Nanobody mutants against a YolD-like family protein

The target is a YolD-like family protein from Schinkia azotoformans: MIKDRGTKKWVAMMLPEHVGMVKQSWKDAEKLPKPILDEQALEEIERSILEANETKSELIITYWENGAFKNIIGHVHSIITHQKAIRIEDKFEMRHTVKFSDIIDIRLN

The starting nanobody, numbered sequentially along its chain: QVQLVESGGGLVQPGRSLRLSCAASGYTGSFLQMAWYRQAPGKQRELVASIFSGGNTYYADSVKGRFTISRDNGKNTVYLQMNSLKPEDTAVYYCNVGINGYWGQGTQVTVSS

Structure prediction before any mutation:
């Protein structure tokens, strides 16, 4: 059973209204702070990754990127030690790289 | 609280071997990854080798074929077998475990005639 703890309270999601011409303004005006997870939350994240890799289970990963929270759903593809990152392969066989320090929450699907 | 105990460093002549160990205690699960880093005087710390919980490994180009990383999952212990040591391998070697990145205090390896 995955415990949902260490997650910061809701933050507003901002949709870009104009691509390209207003990107700089969007990035500056509505950036959300990166949450700080305690040691217990980080250990739970590690345990979830280990379980998903052993059981070949799908993960739902919530992470912080450039002032926003994003989700990836997929399987563990590989660990990139020198980048301190995990590579996730989604159902479309697209690969996503997420730094461990940017992960906010993980759940098995 | 996680504690790391490193051992196996020392002074050896070129061409000889050393085996480093790092045992983690205070943690009941397994670590996703365990790794060895090294730092020579005046240089940045660099990754030497790592091993993923499923057994996959990574080696820096400078040590491929000479160093072997392994782990004992039952003891949360990681090893570095260092063969054919060269003066360029002289450094403090540190173990690093888990996604939280726990560090050991380091063990000195000196390869000198």

Nothing here was measured; every structure and outcome comes from computational prediction.

Mutant 1 puts N96Y in the nanobody's CDR3. The starting design, our template for now, has no reliably modelled binding position, so Asn96 has no assignable partner. Is N96Y a gain or a loss for binding?

Prediction: Seemingly a loss. The mutant cannot be placed reliably either, so contacts offer no explanation. The template stays.

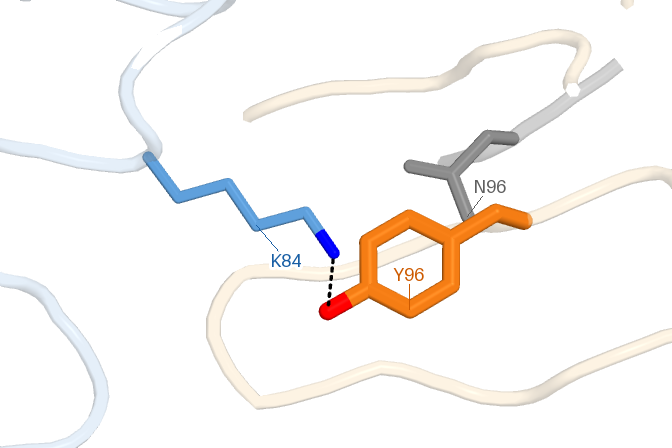
N96Y near target Lys84, with the old side chain gray, the new one orange and target residues blue. Throughout, dashed lines are the polar contacts of just the one model drawn; the description keeps to bonds found in a majority of the models.

Mutant 2 carries G98P, also in CDR3, where Gly98 likewise has no established contact. Is it deleterious to binding?

Prediction: Yes, deleterious. Proline restricts a loop's backbone, but with the complex still uncertain, the cause is unknown. The mutation is dropped.

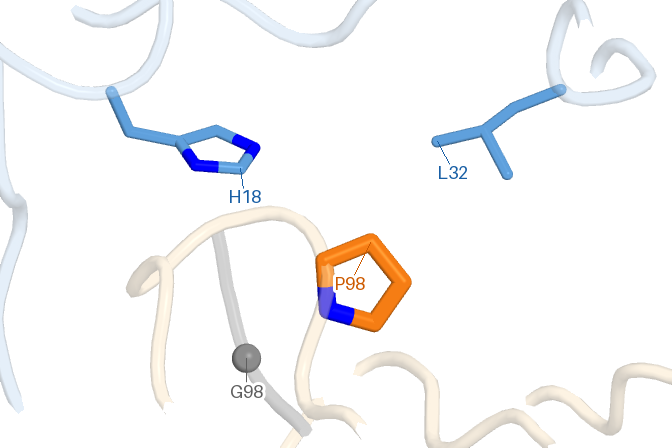
G98P with target His18 and Leu32, the old binder laid onto the new pose.

Mutant 3 combines F52L in CDR2 with N96Y and N100R in CDR3. None of the old residues has a dependable partner. How does this alter recognition of the target?

Prediction: Recognition improves, and a credible complex appears. Binder Leu52 rests on target Ile79, Arg100 lies against target Leu42, and Tyr96 grazes target Thr81 and Lys84. Leucine and arginine's long stem both suit hydrophobic neighbours, though no single mutation can be credited. This becomes the template.

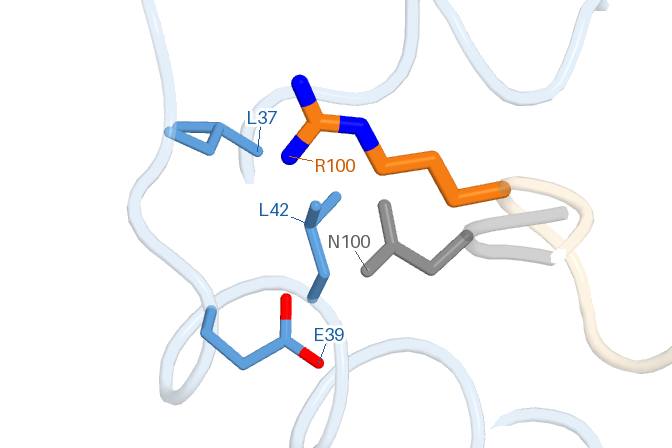
N100R with target Leu37, Glu39 and Leu42.

Mutant 4 makes Y96L, replacing a tyrosine that only brushes target Thr81 and Lys84. Does it compromise binding relative to the template?

Prediction: Yes, severely, and the binder no longer docks convincingly. Such light contacts hardly explain this. Tyrosine may support the loop's shape in this template, although it did not help the starting design alone. Tyr96 stays.

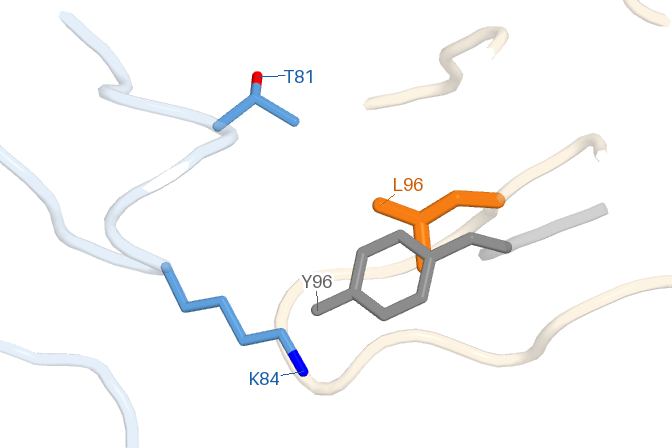
Y96L with target Thr81 and Lys84.

Mutant 5 has I99L in CDR3. Ile99 nestles against target Ile45, Glu46 and Phe100, and its backbone hydrogen-bonds to Glu46. Which direction does binding move?

Prediction: Sharply downward, with no trustworthy complex. Leucine is as large and as hydrophobic as isoleucine but branches farther from the backbone, so this spot probably selects for shape. Ile99 stays.

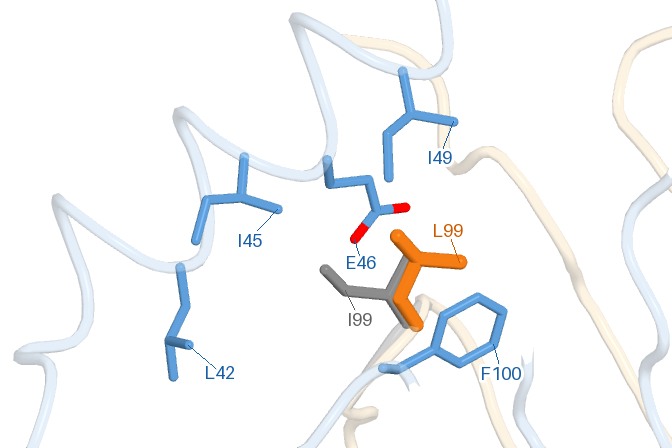
I99L with target Leu42, Ile45, Glu46, Ile49 and Phe100.

Mutant 6 joins Y27V and L32R in CDR1 with S53A in CDR2. Tyr27 lies on target Glu43, and Ser53 skims target Leu50. Binder Leu32 touches target Glu46, Ile49, Leu50, Ile79 and Phe100, with a backbone hydrogen bond to Glu46. Is this set a gain or a loss?

Prediction: Seemingly a heavy loss, leaving the binder's position uncertain. A charged arginine in a mostly hydrophobic patch is a plausible cause, but the other mutations may contribute. All three are dropped.

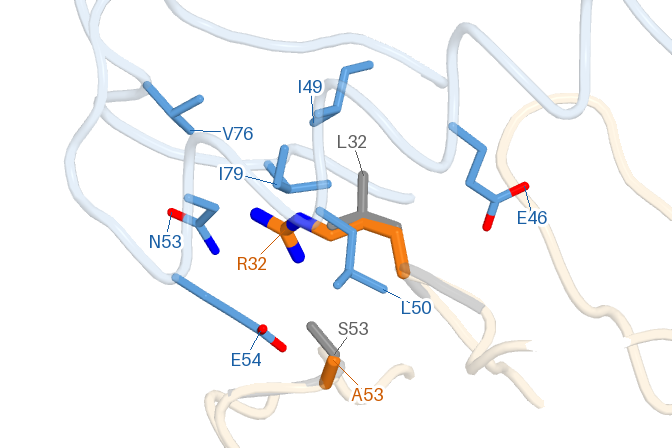
L32R and S53A laid onto the earlier pose, with target Glu46, Ile49, Leu50 and Ile79.

Mutant 7 pairs T28S in CDR1 with G98P. Thr28 has no consistent target contact, and Gly98 just reaches target Glu46. Is the pair deleterious to binding?

Prediction: No, it is advantageous. Pro98 settles against target Phe100, while Ser28 still lacks a steady partner. Binder Phe31 gains contact with target Glu46, and Arg100 with Glu43 and Glu46. Binder Leu32 lets go of target Ile79 and Phe100, and Gln33 stops packing against Thr81.

Proline may stiffen the loop and supply a nonpolar face, which could pay off only once the binder has somewhere to dock, unlike in mutant 2. The share owed to T28S is unresolved. Both mutations enter the template.

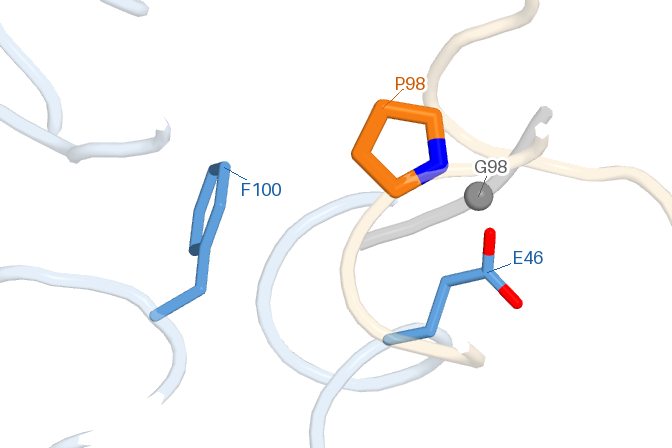
G98P with target Glu46 and Phe100.

Mutant 8 combines L32G and Q33Y in CDR1 with I99L. Binder Leu32 touches target Glu46, Ile49 and Leu50 and keeps its backbone hydrogen bond. Gln33 hydrogen-bonds to target Thr81, and Ile99 meets target Glu46 and Phe100. How does recognition change?

Prediction: It worsens greatly, and no dependable complex forms. Glycine removes a hydrophobic side chain, and I99L was already costly alone, so little can be inferred about Tyr33. The template stands.

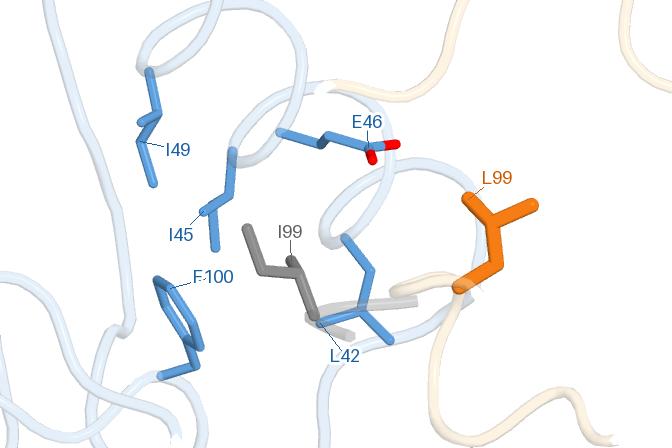
I99L laid onto the earlier pose, with target Ile45, Glu46 and Phe100.

Mutant 9 makes Y102F in CDR3, where Tyr102 has only glancing contact with target Glu39. Does it compromise binding?

Prediction: No, it is an improvement. Phe102 sits more fully against Glu39, perhaps because removing the hydroxyl lets the ring approach the glutamate's carbon stem. It joins the template.

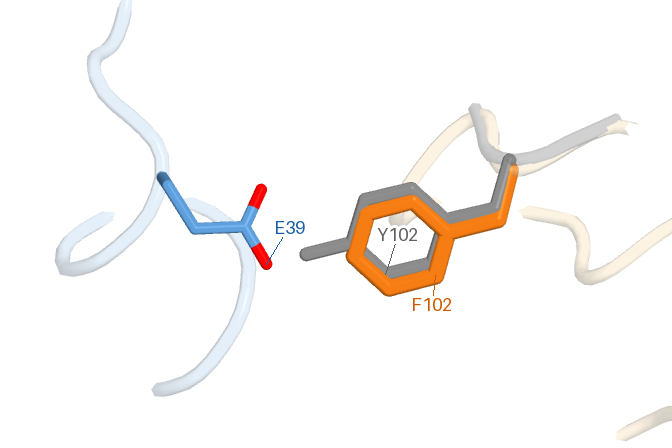
Y102F with target Glu39.

Mutant 10 has I99R, replacing the isoleucine that leans on target Glu46 and Phe100. Which way does binding move?

Prediction: Steeply downward, without a credible binding position. Although glutamates lie nearby, this spot seems to need a compact hydrophobic fit that a long, charged arginine cannot provide. Ile99 stays.

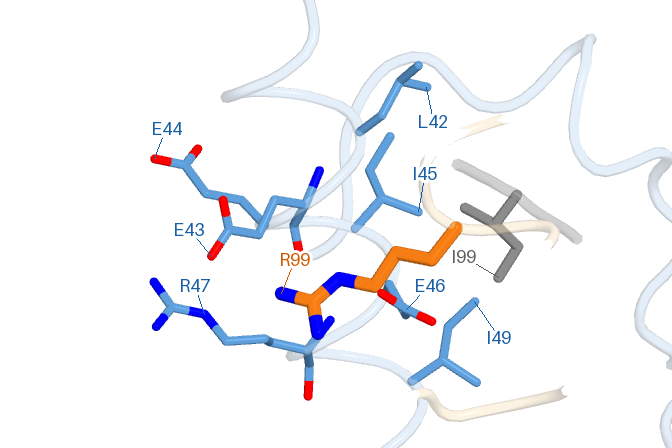
I99R laid onto the earlier pose, with target Leu42, Ile45 and Glu46.

Mutant 11 carries R100Y. Binder Arg100 forms salt bridges with target Glu39, Glu43 and Glu46 and lies along Leu42, Glu43 and Glu46. Is the mutation a gain or a loss?

Prediction: Seemingly a large loss, and the docking becomes unreliable. Tyrosine offers bulk but no positive charge, which this acidic helix face probably requires. Arg100 stays.

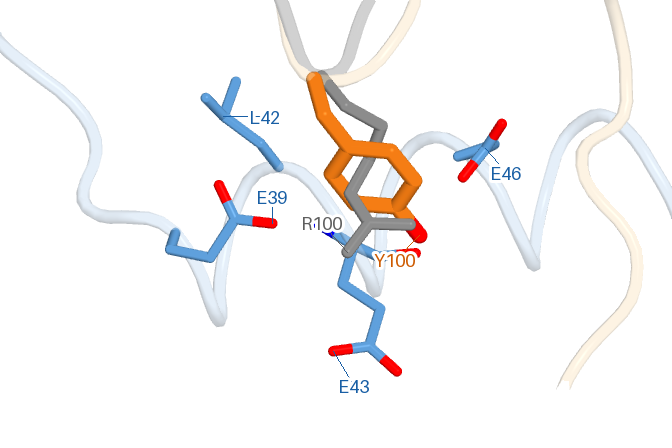
R100Y laid onto the earlier pose, with target Glu39, Leu42, Glu43 and Glu46.

Mutant 12 makes Q33F, replacing the glutamine that hydrogen-bonds to target Thr81. Is it deleterious to binding?

Prediction: No, it is advantageous. Phe33 presses against target Ile79, Thr81 and Phe100. Binder Leu32 regains target Phe100, Tyr58 reaches His82, and Ile99 reaches Leu42. Packing is lost between binder Leu47 and target Thr81, Arg100 and Glu46, and Phe102 and Glu39. Covering hydrophobic surface with a ring apparently outweighs the hydrogen bond. This becomes the template.

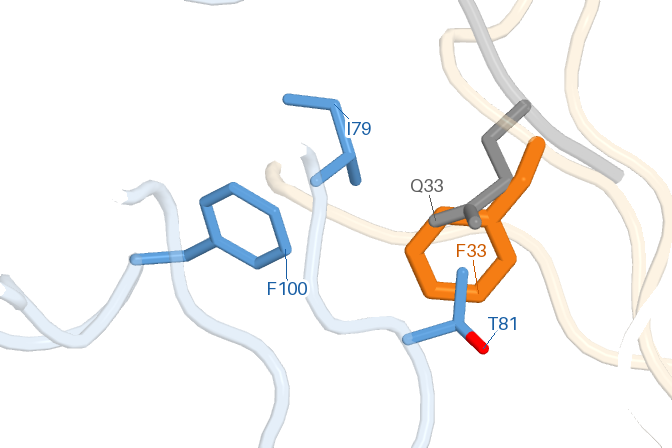
Q33F with target Ile79, Thr81 and Phe100.

Mutant 13 pairs Y58T in CDR2 with R100W. Tyr58 rests on target His82. Arg100 lies along target Glu39, Leu42 and Glu43, forming salt bridges with Glu43 and Glu46. How is recognition altered?

Prediction: It becomes much worse, with no convincing complex. Losing the charge fits the result for R100Y, although removing the ring beside His82 may also matter. Neither mutation is kept.

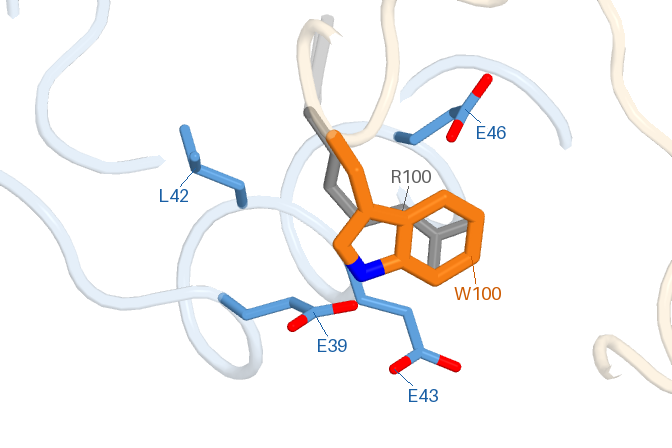
R100W laid onto the earlier pose, with target Glu39, Leu42, Glu43 and Glu46.

Mutant 14 has L32V. Binder Leu32 touches target Glu46, Ile49, Leu50, Ile79 and Phe100, and its backbone hydrogen-bonds to Glu46. Does valine compromise binding?

Prediction: Yes, badly, and the binder loses its defined position. Valine is hydrophobic too, but shorter, and probably cannot span the gap from the target's helix to its Ile79 strand. Leu32 stays.

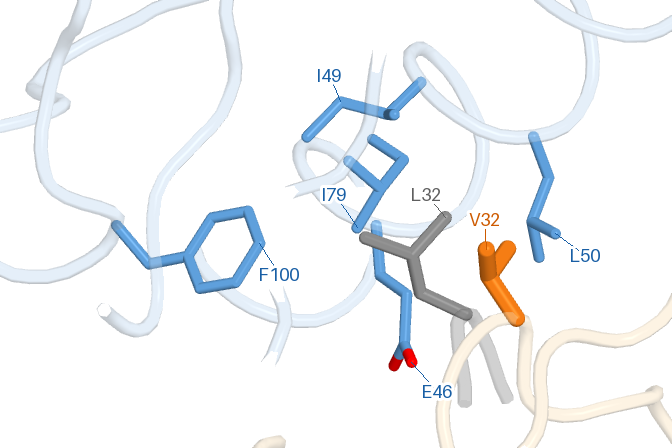
L32V laid onto the earlier pose, with target Glu46, Ile49, Leu50, Ile79 and Phe100.

Mutant 15 combines L32F with S53G. Binder Leu32 occupies that same patch, and Ser53 lightly touches target Leu50. Which direction does binding move?

Prediction: Far downward, with the docking again in doubt. Phenylalanine may be too bulky for a site that fits leucine, though glycine could also loosen CDR2. Both are dropped.

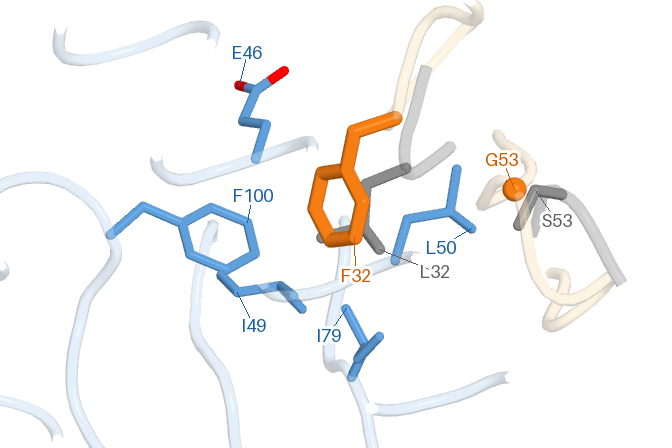
L32F and S53G with target Glu46, Ile49, Leu50, Ile79 and Phe100.

Mutant 16 carries F33Y, L52F and Y96N. Binder Phe33 and Leu52 share target Ile79 and Thr81, Phe33 also meets target Phe100, and Tyr96 lies against target Lys84. Is this a gain or a loss?

Prediction: Seemingly a major loss, with no reliable complex. Two mutations restore starting residues, and the third adds a hydroxyl in largely nonpolar surroundings. Any could be responsible, and none is kept.

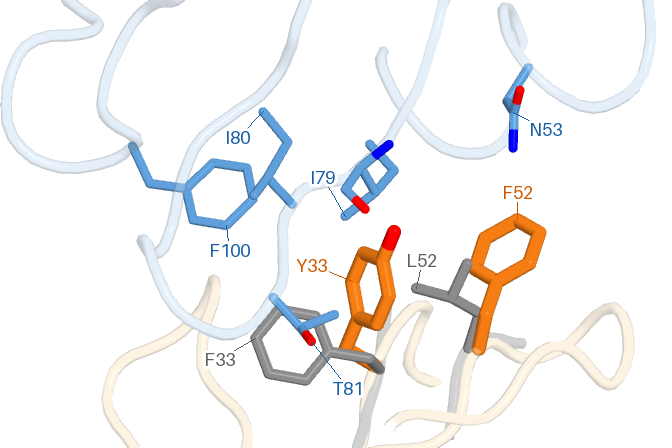
F33Y and L52F laid onto the earlier pose, with target Ile79, Thr81 and Phe100.

Mutant 17 changes CDR3 through I99D, R100K and F102A. Ile99 contacts target Leu42, Ile45, Glu46 and Phe100, Arg100 pairs with target Glu43 and Glu46, and Phe102 grazes target Glu39. Is the set deleterious?

Prediction: Yes, strongly, and the binder cannot be placed with confidence. Aspartate brings negative charge to a hydrophobic spot beside a glutamate, which could be enough. Whether lysine can replace arginine remains open. The template stands.

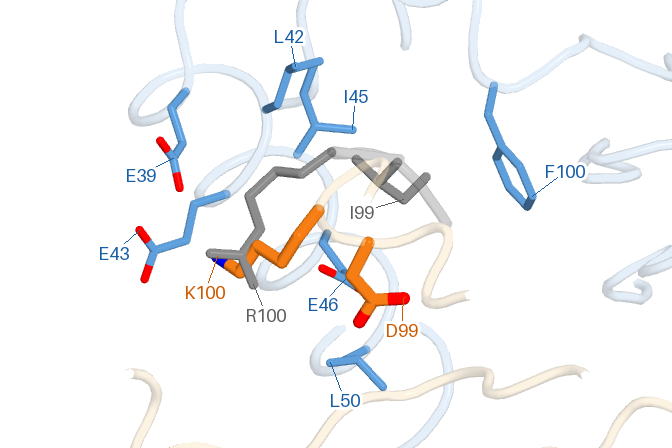
R100K and I99D laid onto the earlier pose, with target Leu42, Glu43, Ile45 and Glu46.

Mutant 18 pairs Y58I with Y96M, replacing the tyrosines that lie on target His82 and Lys84, respectively. How does recognition change?

Prediction: It worsens markedly, leaving no well-defined complex. Flat rings may suit histidine and lysine better than aliphatic chains do. That agrees with Y96L, but the two effects cannot be separated here. Both tyrosines stay.

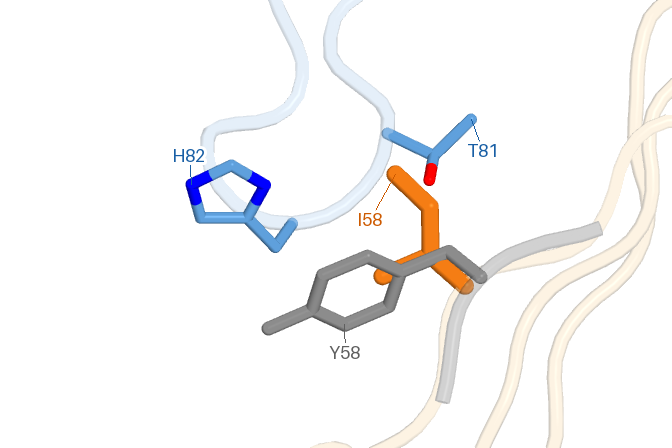
Y58I with target Thr81 and His82.

Mutant 19 combines I99Y with R100H. Ile99 sits among target Leu42, Ile45, Glu46 and Phe100, while Arg100 bridges to target Glu43 and Glu46. Does the pair compromise binding?

Prediction: Yes, greatly, and the binder shifts to a different pose. Tyr99 lands on target Ile60 and Arg107, and His100 skims target Thr62 and Asn71. A bulky ring and a mostly uncharged histidine probably no longer match the original site. Neither is kept.

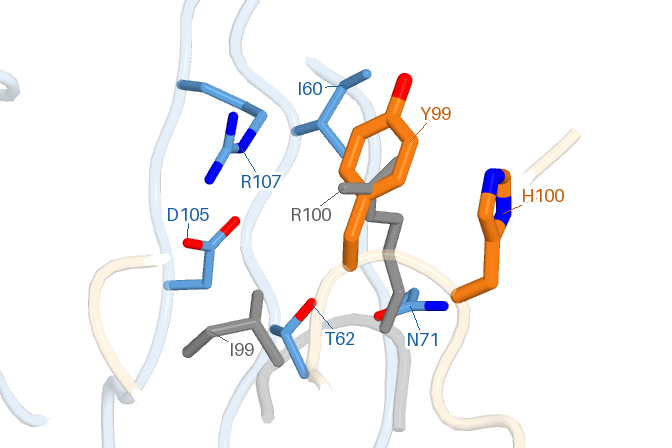
I99Y and R100H with target Ile60, Thr62, Asn71 and Arg107, the old binder laid onto the new pose.

The best design overall is mutant 12, which carries T28S, Q33F, F52L, N96Y, G98P, N100R and Y102F. It has a confidently modelled interface and is predicted to bind far better than the starting nanobody.

Its sequence: QVQLVESGGGLVQPGRSLRLSCAASGYSGSFLFMAWYRQAPGKQRELVASILSGGNTYYADSVKGRFTISRDNGKNTVYLQMNSLKPEDTAVYYCYVPIRGFWGQGTQVTVSS

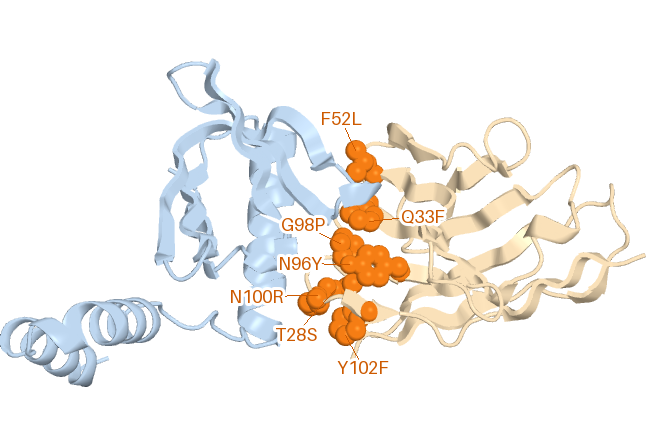
The whole final complex, with the target pale blue, the binder pale orange and side chains that differ from the start as orange spheres.

What does this target want from a binder? The predictions favor closely fitted hydrophobic side chains over target Leu42, Ile45, Ile49, Leu50, Ile79 and Phe100. Single mutations support leucine at binder position 32, phenylalanine at 33 and isoleucine at 99, while Leu52 and Pro98 add packing but helped only in combinations. The acidic helix face favors arginine at binder position 100, paired with target Glu43 and Glu46, and Glu46 also hydrogen-bonds to the backbone of binder Leu32.

Around the edge, the predictions favor binder Tyr96 against target Lys84 and phenylalanine over tyrosine at 102. Binder Tyr27 on target Glu43, Leu47 and Tyr58 on His82, and Ser50 hydrogen-bonded to Thr81 complete the modelled interface, though none was tested alone. The predictions argue against putting charge into the hydrophobic patch, removing the positive charge at binder position 100, and assuming that similar side chains are interchangeable, since even L32V and I99L bring large computed losses.